# Side-chain replacements in a nanobody against a Cellulomonas STAS domain protein

The target was a STAS domain-containing protein from Cellulomonas.

Target sequence: MTSLSAGDGAGLIRADHAAPHRLVMSGEVDLAVVSTLRRELGVDDDPVRLAQALDGVDEVDMTEVTFADSSALGVIGALVLARQRAGVAPLRVVGAGMPVRSVLEISGMAAFLDLR

Starting nanobody, numbered sequentially like the target: QVQLVESGGGVVQPGRSLRLSCAASGSLIGIEEMGWYRQAPGKQRELVASIIVVVSYTNYADSVKGRFTISRDNSKNTMYLQMNSLKPEDTAVYYCYAKKRRKGAKTFSEKTDYWGQGTQVTVSS

Backbone model:
């Protein structure tokens, strides 16, 4: 049984060791990846609870993201909600490639982000 | 820069339904929240229902939960309030609102509130 290209881009969401207010996403960020994050944070599907658990994050690095679906958008939305509730600057999203950037634009999410 | 126009108010008997509409026009990209407030005579304006746009999260006042439903039709830039099982206590002027980050603001702490002119809902026997 051979692992296919999804194995090369296995999805991950983690805190940057050097800058813990910064999240790094990589690979294929889908429901399985997001479910793992929620489990690690001890939160359910409620976007408000996810936003509270991720309060303080001001940047997401998407440089190595190859795929992002509605589940990944849900995490970005929760981060935006946290920033909106705190009354601070928009979330920075860095390194998003064309497919991911297009999803952010089409979804309307880009209006709430600082895309770098 | 955002214009809001309510419609659908009127006089109805208790137990009946009404659907309020809020048509939005102007600079609509970046609206963070939309919803409905109401103000009864002699009372302060109170939140009825809202939608937090970025996560499509709806909130309702306890007094209307289960009876009122807020929704949006993005193709028409219109928000609705379906009001079922109306009670005399629901009598008020209903205002549509939107919140958007103030033009030129560097943070979400500086918002501009936009309001419609209001539509009267009267529930009496």
């Amino acid at each position: 049984m051979t692992s296919l290209s999804a194995g090369d881009g296995a999805g991950l969401i983690r805190a940057d060791h050097a800058a813990p207010h910064r999240l790094v996403m990589s690979g294929e960020v889908d429901l399985a990846v997001v479910s793992t994050l929620r489990r690690e944070l001890g939160v359910d599907d409620d976007p408000v609870r996810l936003a509270q658990a991720l309060d303080g994050v001001d940047e997401v690095d998407m440089t190595e993201v190859t795929f992002a679906d509605s589940s990944a958008l849900g995490v970005i939305g929760a981060l935006v909600l946290a920033r909106q509730r705190a009354g601070v600057a928009p979330l920075r999203v860095v390194g998003a490639g064309m497919p991911v950037r297009s999803v952010l634009e089409i979804s309307g999410m880009a209006a709430f982000l600082d895309l770098r | 820069q955002v214009q809001l126009v309510e419609s659908g108010g009127g006089v109805v008997q208790p137990g009946r339904s009404l659907r309020l509409s809020c048509a939005a026009s102007g600079s609509l990209i970046g609206i963070e929240e939309m919803g409905w407030y109401r103000q009864a005579p002699g009372k302060q304006r109170e939140l009825v229902a809202s939608i937090i746009v970025v996560v499509s999260y709806t909130n309702y006042a306890d007094s209307v939960k289960g009876r009122f439903t807020i929704s949006r039709d993005n193709s028409k830039n219109t928000m609705y309030l379906q009001m079922n099982s109306l009670k005399p206590e629901d009598t008020a002027v209903y205002y549509c609102y939107a919140k958007k980050r103030r033009k030129g603001a560097k943070t979400f702490s500086e918002k501009t509130d936009y309001w419609g002119q209001g539509t009267q809902v009267t529930v009496s026997s």

Nothing was measured in the lab: the structures were computed, and each effect was judged from the predicted interface.

Mutant 1. The starting nanobody received Gly30Ala, Val55Ile, Tyr57Arg and Arg101Lys. In CDR2, Val55 had packed against target Pro47 and Gly77, and Tyr57 against Pro47 and Val48. Gly30 (CDR1) had grazed target Ala111 and Phe112, and Arg101 (CDR3) Pro90. Predicted affinity fell sharply, and no reliable pose emerged. A charged arginine may suit the nonpolar Pro47–Val48 patch poorly, though any of the four replacements could have contributed.

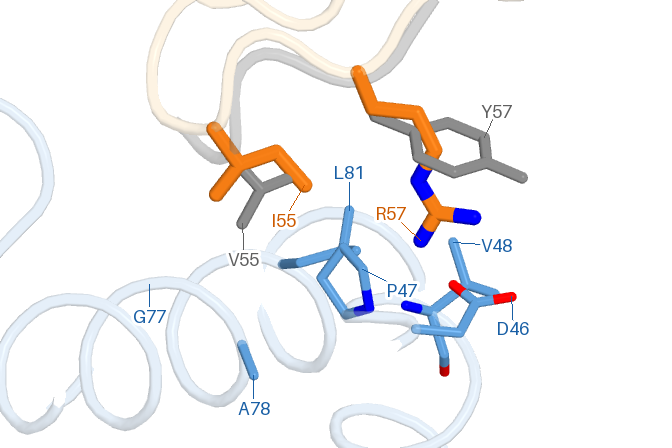
Val55Ile and Tyr57Arg overlaid on the earlier pose near target Pro47, Val48 and Gly77, with old side chains gray, new ones orange and target residues blue. Each close-up shows one of several predicted models, with close polar atoms joined by dashes; the text counts only contacts that most of the models share.

Mutant 2. Ile29Phe, Glu32Val, Val54Tyr and Val55Leu were also made in the starting design. Ile29 had brushed target Ala111, Glu32 had rested on Gln84, and Val55 on Pro47 and Gly77. Val54 had sat against target Val80, Leu81, Met109 and Phe112. The set was predicted to be strongly deleterious. There was no dependable pose to inspect, but tyrosine may have been too bulky for the hydrophobic site that valine occupied.

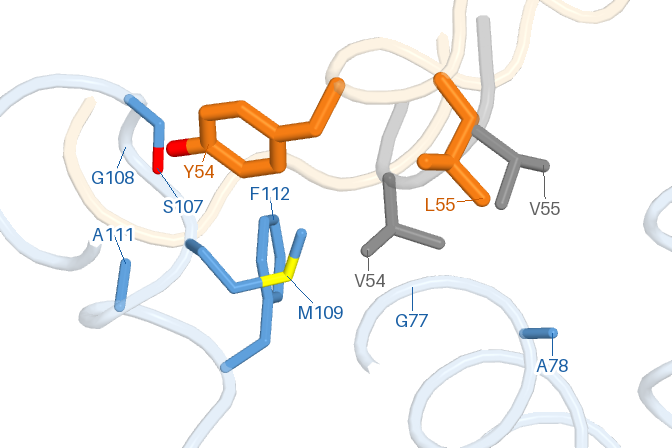
Val54Tyr and Val55Leu overlaid on the earlier pose near target Gly77, Met109 and Phe112.

Mutant 3. Glu32Ile, Met34Val, Arg101Phe and Lys111Val came next. Glu32 had packed on target Gln84, Lys111 had only skimmed it, Arg101 had grazed Pro90, and Met34 had no steady contact. Predicted affinity rose, and this became the working design. Ile32 kept target Gln84 and added Phe112, while Phe101 packed on Pro90 and Phe112. Neither new valine made steady contact. Binder Phe108 also reached target Phe112, although Val54 left it, Thr107 left Ala89, and Ser109 lost its backbone hydrogen bond to Gly87. Surrounding the target's aromatic ring with nonpolar side chains in place of charged ones probably outweighed those losses, but no replacement was tested alone.

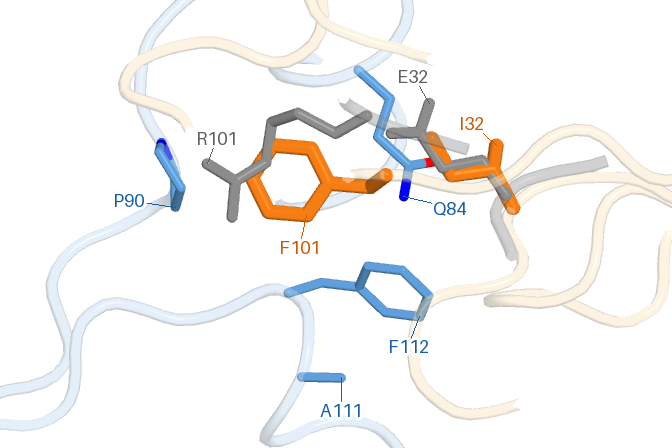
Glu32Ile and Arg101Phe with target Gln84, Pro90 and Phe112.

Mutant 4. The working design received Ile29Val, Ile31Gln, Ile52Pro and Phe108Tyr. Ile29 and Ile31 had lightly touched target Ala111 and Phe112, respectively, and Ile52 (CDR2) had packed on Leu81. Phe108 (CDR3) had lain against target Arg83, Gln84, Gly87, Pro90 and Phe112, with a backbone hydrogen bond to Val88. A large drop in predicted affinity followed, leaving no credible pose. Proline may have distorted CDR2, or the added hydroxyl at 108 may have lacked room.

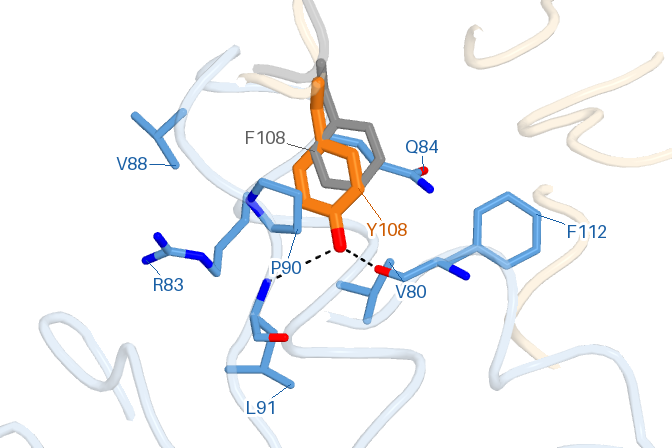
Phe108Tyr with target Arg83, Gln84, Val88, Pro90 and Phe112.

Mutant 5. Phe101Tyr, Lys106Arg and Ser109Thr all lay in CDR3. Phe101 had packed on target Pro90 and Phe112, while Lys106 had brushed Ala89 and Pro90, and Ser109 Gly87. Together they were predicted to be highly deleterious. Tyr101 lost target Phe112 and merely grazed Pro90 and Ala111. Arg106 stayed peripheral, and Thr109 packed on Gly87. Weaker packing at 101 plausibly mattered, though the other replacements may have helped displace the ring.

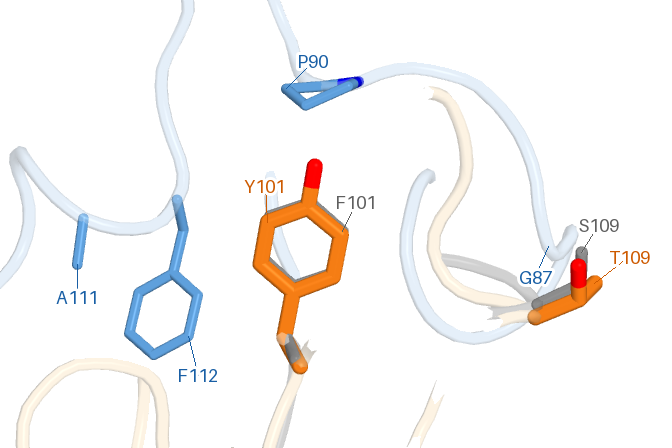
Phe101Tyr and Ser109Thr with target Gly87, Pro90, Ala111 and Phe112.

Mutant 6. This combined Ile52Tyr, Tyr57Pro, Phe101Leu and Ser109Gly. Ile52 had contacted target Leu81, Tyr57 Pro47 and Val48, and Phe101 Pro90 and Phe112. Ser109 had just reached Gly87. Predicted affinity fell steeply, and the complex could not be modelled with confidence. Three packing side chains changed shape at once, and proline also restricts the backbone, so several causes were possible.

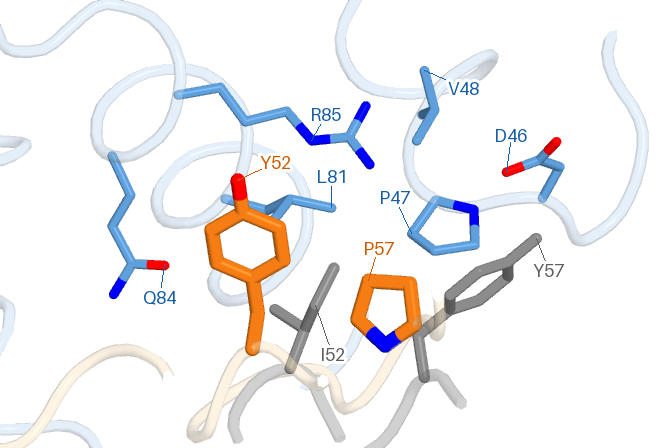
Tyr57Pro and Ile52Tyr with target Pro47, Val48 and Leu81.

Mutant 7. Tyr57Phe, Phe101His and Phe108Leu altered three aromatic residues. Tyr57 had covered target Pro47 and Val48, Phe101 and Phe108 had shared Pro90 and Phe112, and Phe108 had also reached Arg83, Gln84 and Gly87. The predicted effect was severely deleterious, with no trustworthy pose. Histidine is more polar than phenylalanine and leucine lacks its flat face, so both may have loosened the packing around target Phe112.

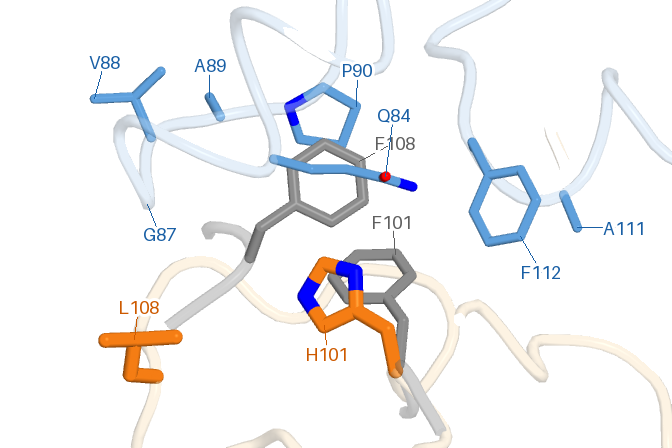
Phe108Leu and Phe101His overlaid on the earlier pose near target Gln84, Pro90 and Phe112.

Mutant 8. Val55Thr and Tyr57Gln were joined by Thr107Lys and Phe108Leu. The first two positions had shared target Pro47, Thr107 had packed on Val88, and Phe108 had bridged the Arg83–Gln84 helix and the following loop. Predicted affinity dropped a long way, and no convincing pose was found. Placing more polar groups against nonpolar surface while shrinking residue 108 probably weakened both the CDR2 and CDR3 contacts.

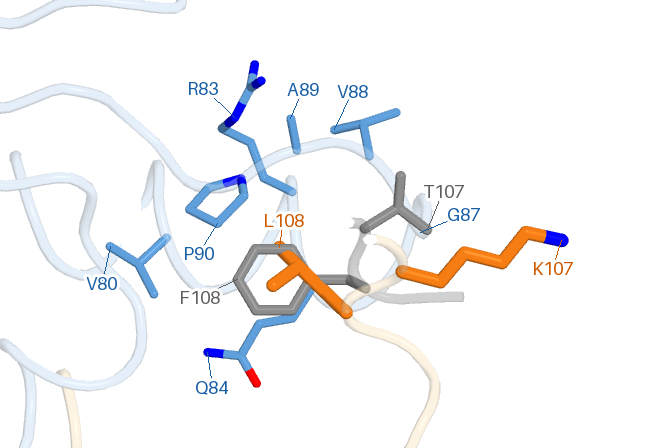
Phe108Leu and Thr107Lys with target Arg83, Gln84, Val88 and Pro90.

Mutant 9. The replacements were Ile32Val, Lys106Pro, Phe108Trp and Ser109Gly. Ile32 and Phe108 had both packed on target Gln84 and Phe112, while Lys106 and Ser109 had skimmed the Gly87–Pro90 loop. This was predicted to be very deleterious, and the pose was uncertain. Valine may have been too short at 32, and proline and glycine on either side of 108 may have reshaped CDR3.

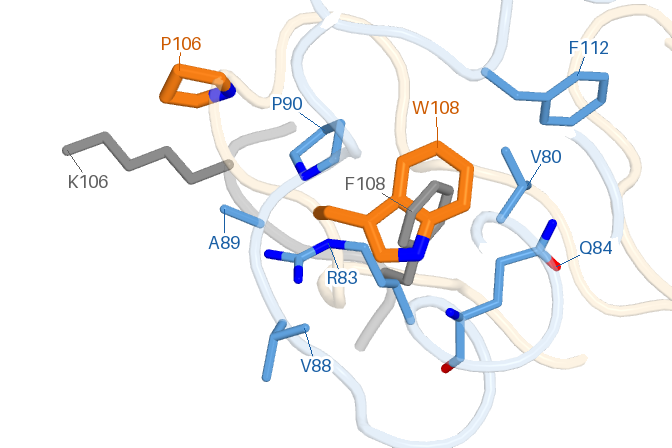
Phe108Trp and Lys106Pro with target Arg83, Gln84, Ala89, Pro90 and Phe112.

Mutant 10. Arg102Pro, Phe108Trp and Val111Ser were confined to CDR3. Only Phe108, with its broad footprint from target Arg83 to Pro90 and on Phe112, had made steady contact. Predicted affinity fell heavily, without a reliable pose. The larger ring was a natural suspect, but residues that touch no target can still support a loop's shape.

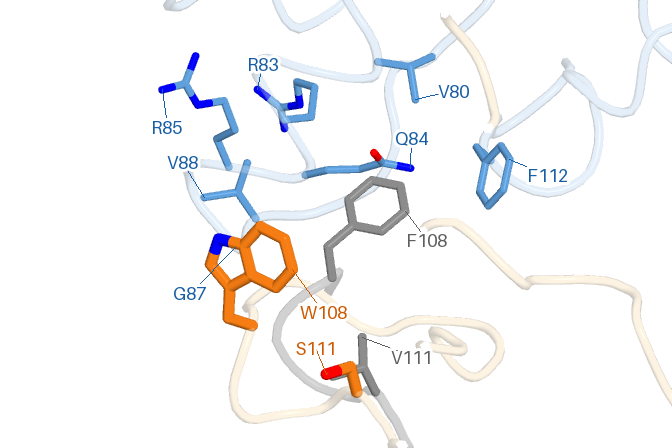
Phe108Trp and Val111Ser overlaid on the earlier pose near target Arg83, Gln84, Val88 and Phe112.

Mutant 11. Ile29Pro accompanied Ile32Val, Lys106Pro and Phe108Trp. Ile29 had grazed target Ala111, Lys106 had brushed Ala89 and Pro90, and Ile32 and Phe108 had shared Gln84 and Phe112. The combination was predicted to be strongly deleterious and gave no settled pose. It repeated three replacements from mutant 9 while keeping Ser109, suggesting that glycine there had not been the only difficulty.

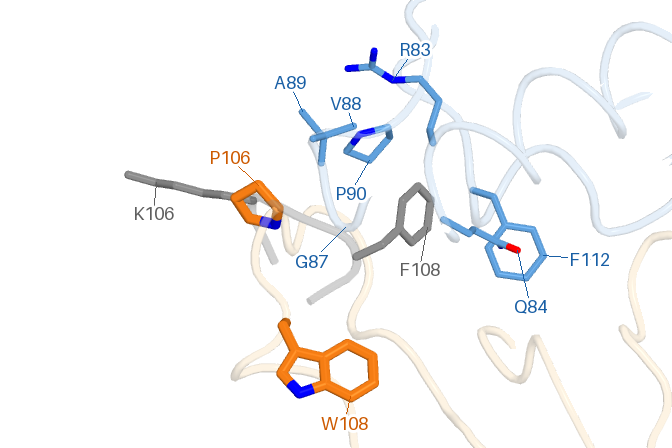
Phe108Trp and Lys106Pro overlaid on the earlier pose near target Gln84, Ala89, Pro90 and Phe112.

Mutant 12. Ile29Leu, Ile31Leu and Val54Ile all preserved hydrophobic character. Ile29 and Ile31 had lightly touched target Ala111 and Phe112, respectively, and in the working design Val54 had packed on Gly77, Val80, Leu81 and Met109. Predicted affinity fell markedly. Ile54 kept target Val80 and gained Phe112 but lost the other three. Leu29 made no steady contact, Leu31 still grazed target Phe112, and binder Ile32 lost its packing there. Even one extra carbon at 54 may have shifted the fit, consistent with the result for tyrosine in mutant 2.

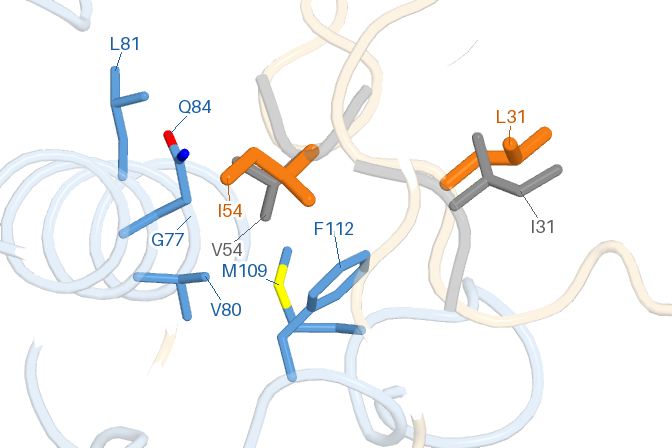
Val54Ile and Ile31Leu with target Gly77, Val80, Leu81, Met109 and Phe112.

Mutant 13. Gly30Leu, Ile31Val, Tyr57Phe and Phe108Asn spanned all three CDRs. Gly30 and Ile31 had brushed target Phe112, Tyr57 had lain on Pro47 and Val48, and Phe108 had packed across the helix and loop around Gln84. The result was a large fall in predicted affinity and no dependable pose. A small, polar asparagine probably could not cover the surface that the phenyl ring had.

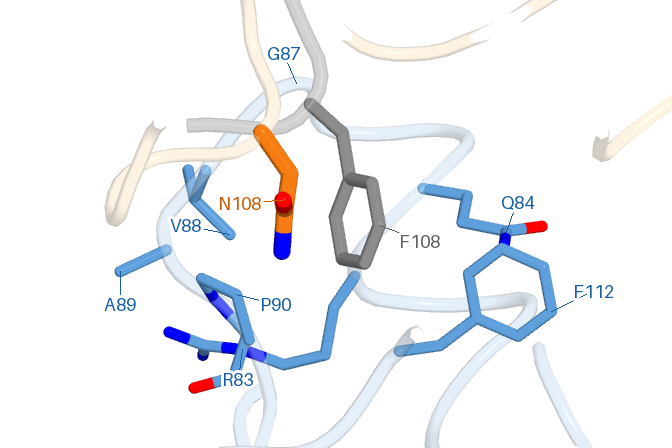
Phe108Asn overlaid on the earlier pose near target Arg83, Gln84, Pro90 and Phe112.

Mutant 14. Ile32Met was combined with Arg102Pro and Lys103Pro. Ile32 had packed on target Gln84 and Phe112, while the two CDR3 residues had no steady contacts. The set was predicted to be beneficial and became the working design. Met32 kept both partners, neither proline made steady contact, and binder Thr107 regained target Ala89. So small a change in contacts did not fully explain the gain. Flexible methionine may have fitted better, or the prolines may have stiffened CDR3 in a useful shape. Arg102Pro, also present in mutant 10, was evidently tolerated here.

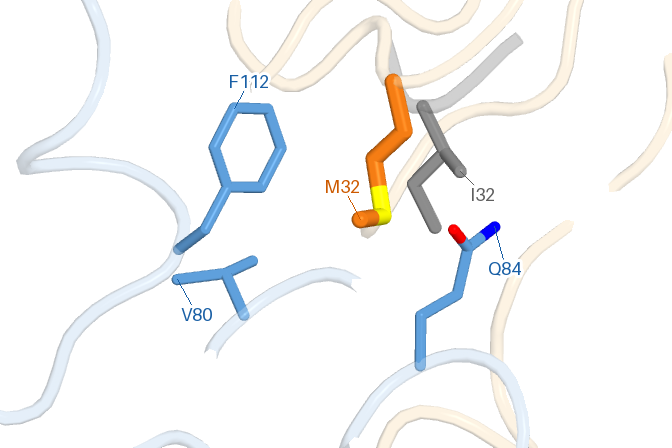
Ile32Met with target Val80, Gln84 and Phe112.

Mutant 15. The new working design received Gly30Ser, Ile52Val and Phe108Lys. Gly30 had grazed target Ala111 and Phe112, Ile52 had packed on Leu81, and Phe108 on Arg83, Gln84, Gly87, Ala89, Pro90 and Phe112. Predicted affinity fell sharply, and no credible pose remained. Lysine removed the ring and would have put a positive charge near target Arg83, both likely costs.

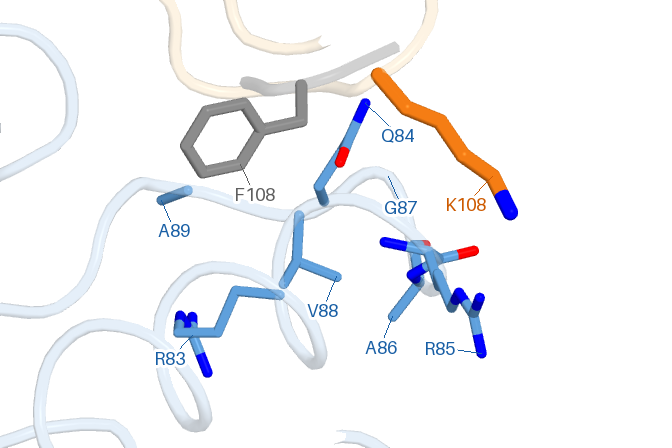
Phe108Lys overlaid on the earlier pose near target Arg83, Gln84, Arg85 and Gly87.

Mutant 16. Met32Ile and Pro103Lys restored earlier residues, alongside Phe101Tyr and Phe108Trp. Met32 had touched target Gln84 and Phe112, Phe101 Pro90 and Phe112, and Pro103 nothing steadily. Phe108 had the footprint just described. The mutant was predicted to be deleterious, though less so than the other losses. Ile32 and Tyr101 kept their positions' contacts, showing that tyrosine could pack here despite mutant 5, and Lys103 made none. Trp108 held the backbone hydrogen bond to target Val88 and gained Val80, but lost Ala89 and Pro90. Tryptophan could therefore fit, perhaps less well along the loop, although the reversions may also have contributed.

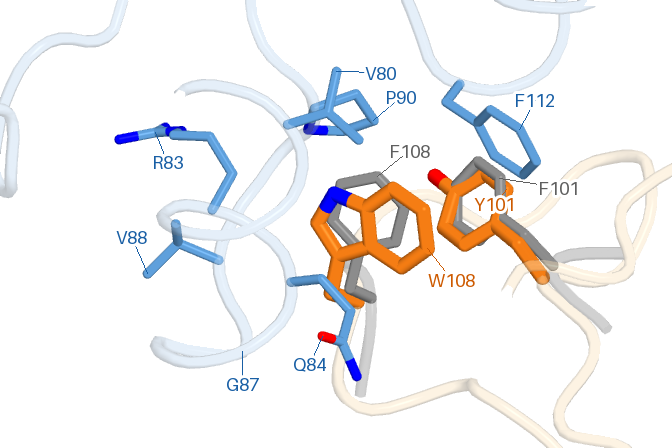
Phe108Trp and Phe101Tyr with target Val80, Arg83, Gln84, Pro90 and Phe112.

Mutant 14 was the best design overall, with a confidently modelled interface and predicted affinity far above the start. It carried Glu32Met, Met34Val, Arg101Phe, Arg102Pro, Lys103Pro and Lys111Val.

Final sequence: QVQLVESGGGVVQPGRSLRLSCAASGSLIGIMEVGWYRQAPGKQRELVASIIVVVSYTNYADSVKGRFTISRDNSKNTMYLQMNSLKPEDTAVYYCYAKKFPPGAKTFSEVTDYWGQGTQVTVSS

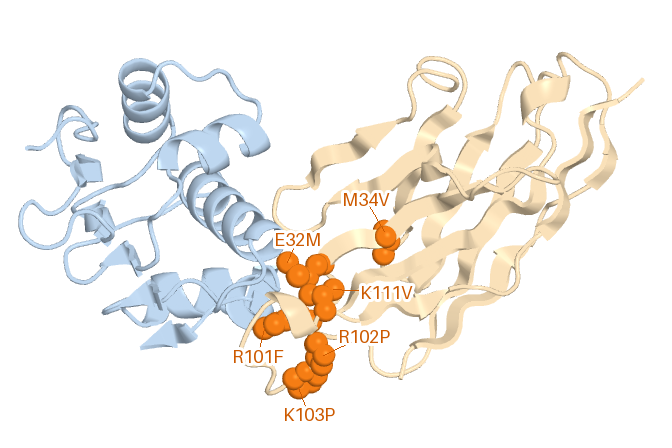
The final complex, with the target pale blue, the binder pale orange and side chains that differ from the start as orange spheres.

The predictions favor a binder that gathers nonpolar side chains around target Phe112. Methionine or isoleucine at binder position 32 reaches both it and Gln84, and phenylalanine at 101 links it to Pro90. Phenylalanine at 108 has the broadest footprint, joining the Arg83–Gln84 helix to the following loop while its backbone hydrogen-bonds to target Val88, with binder Thr107 packed alongside. In CDR2, the predictions favor keeping Ile52 on target Leu81, a compact Val54 against Val80, Leu81 and Met109, Val55 on Pro47 and Gly77, and Tyr57 on Pro47. Prolines at binder 102 and 103 may help indirectly.

The changes to avoid appear to be extra bulk at 54, valine at 32, polar or charged groups at the nonpolar contacts, and departures from phenylalanine at 108 or, once installed, at 101. Because every mutant combined several replacements, these preferences remain inferences from groups of changes.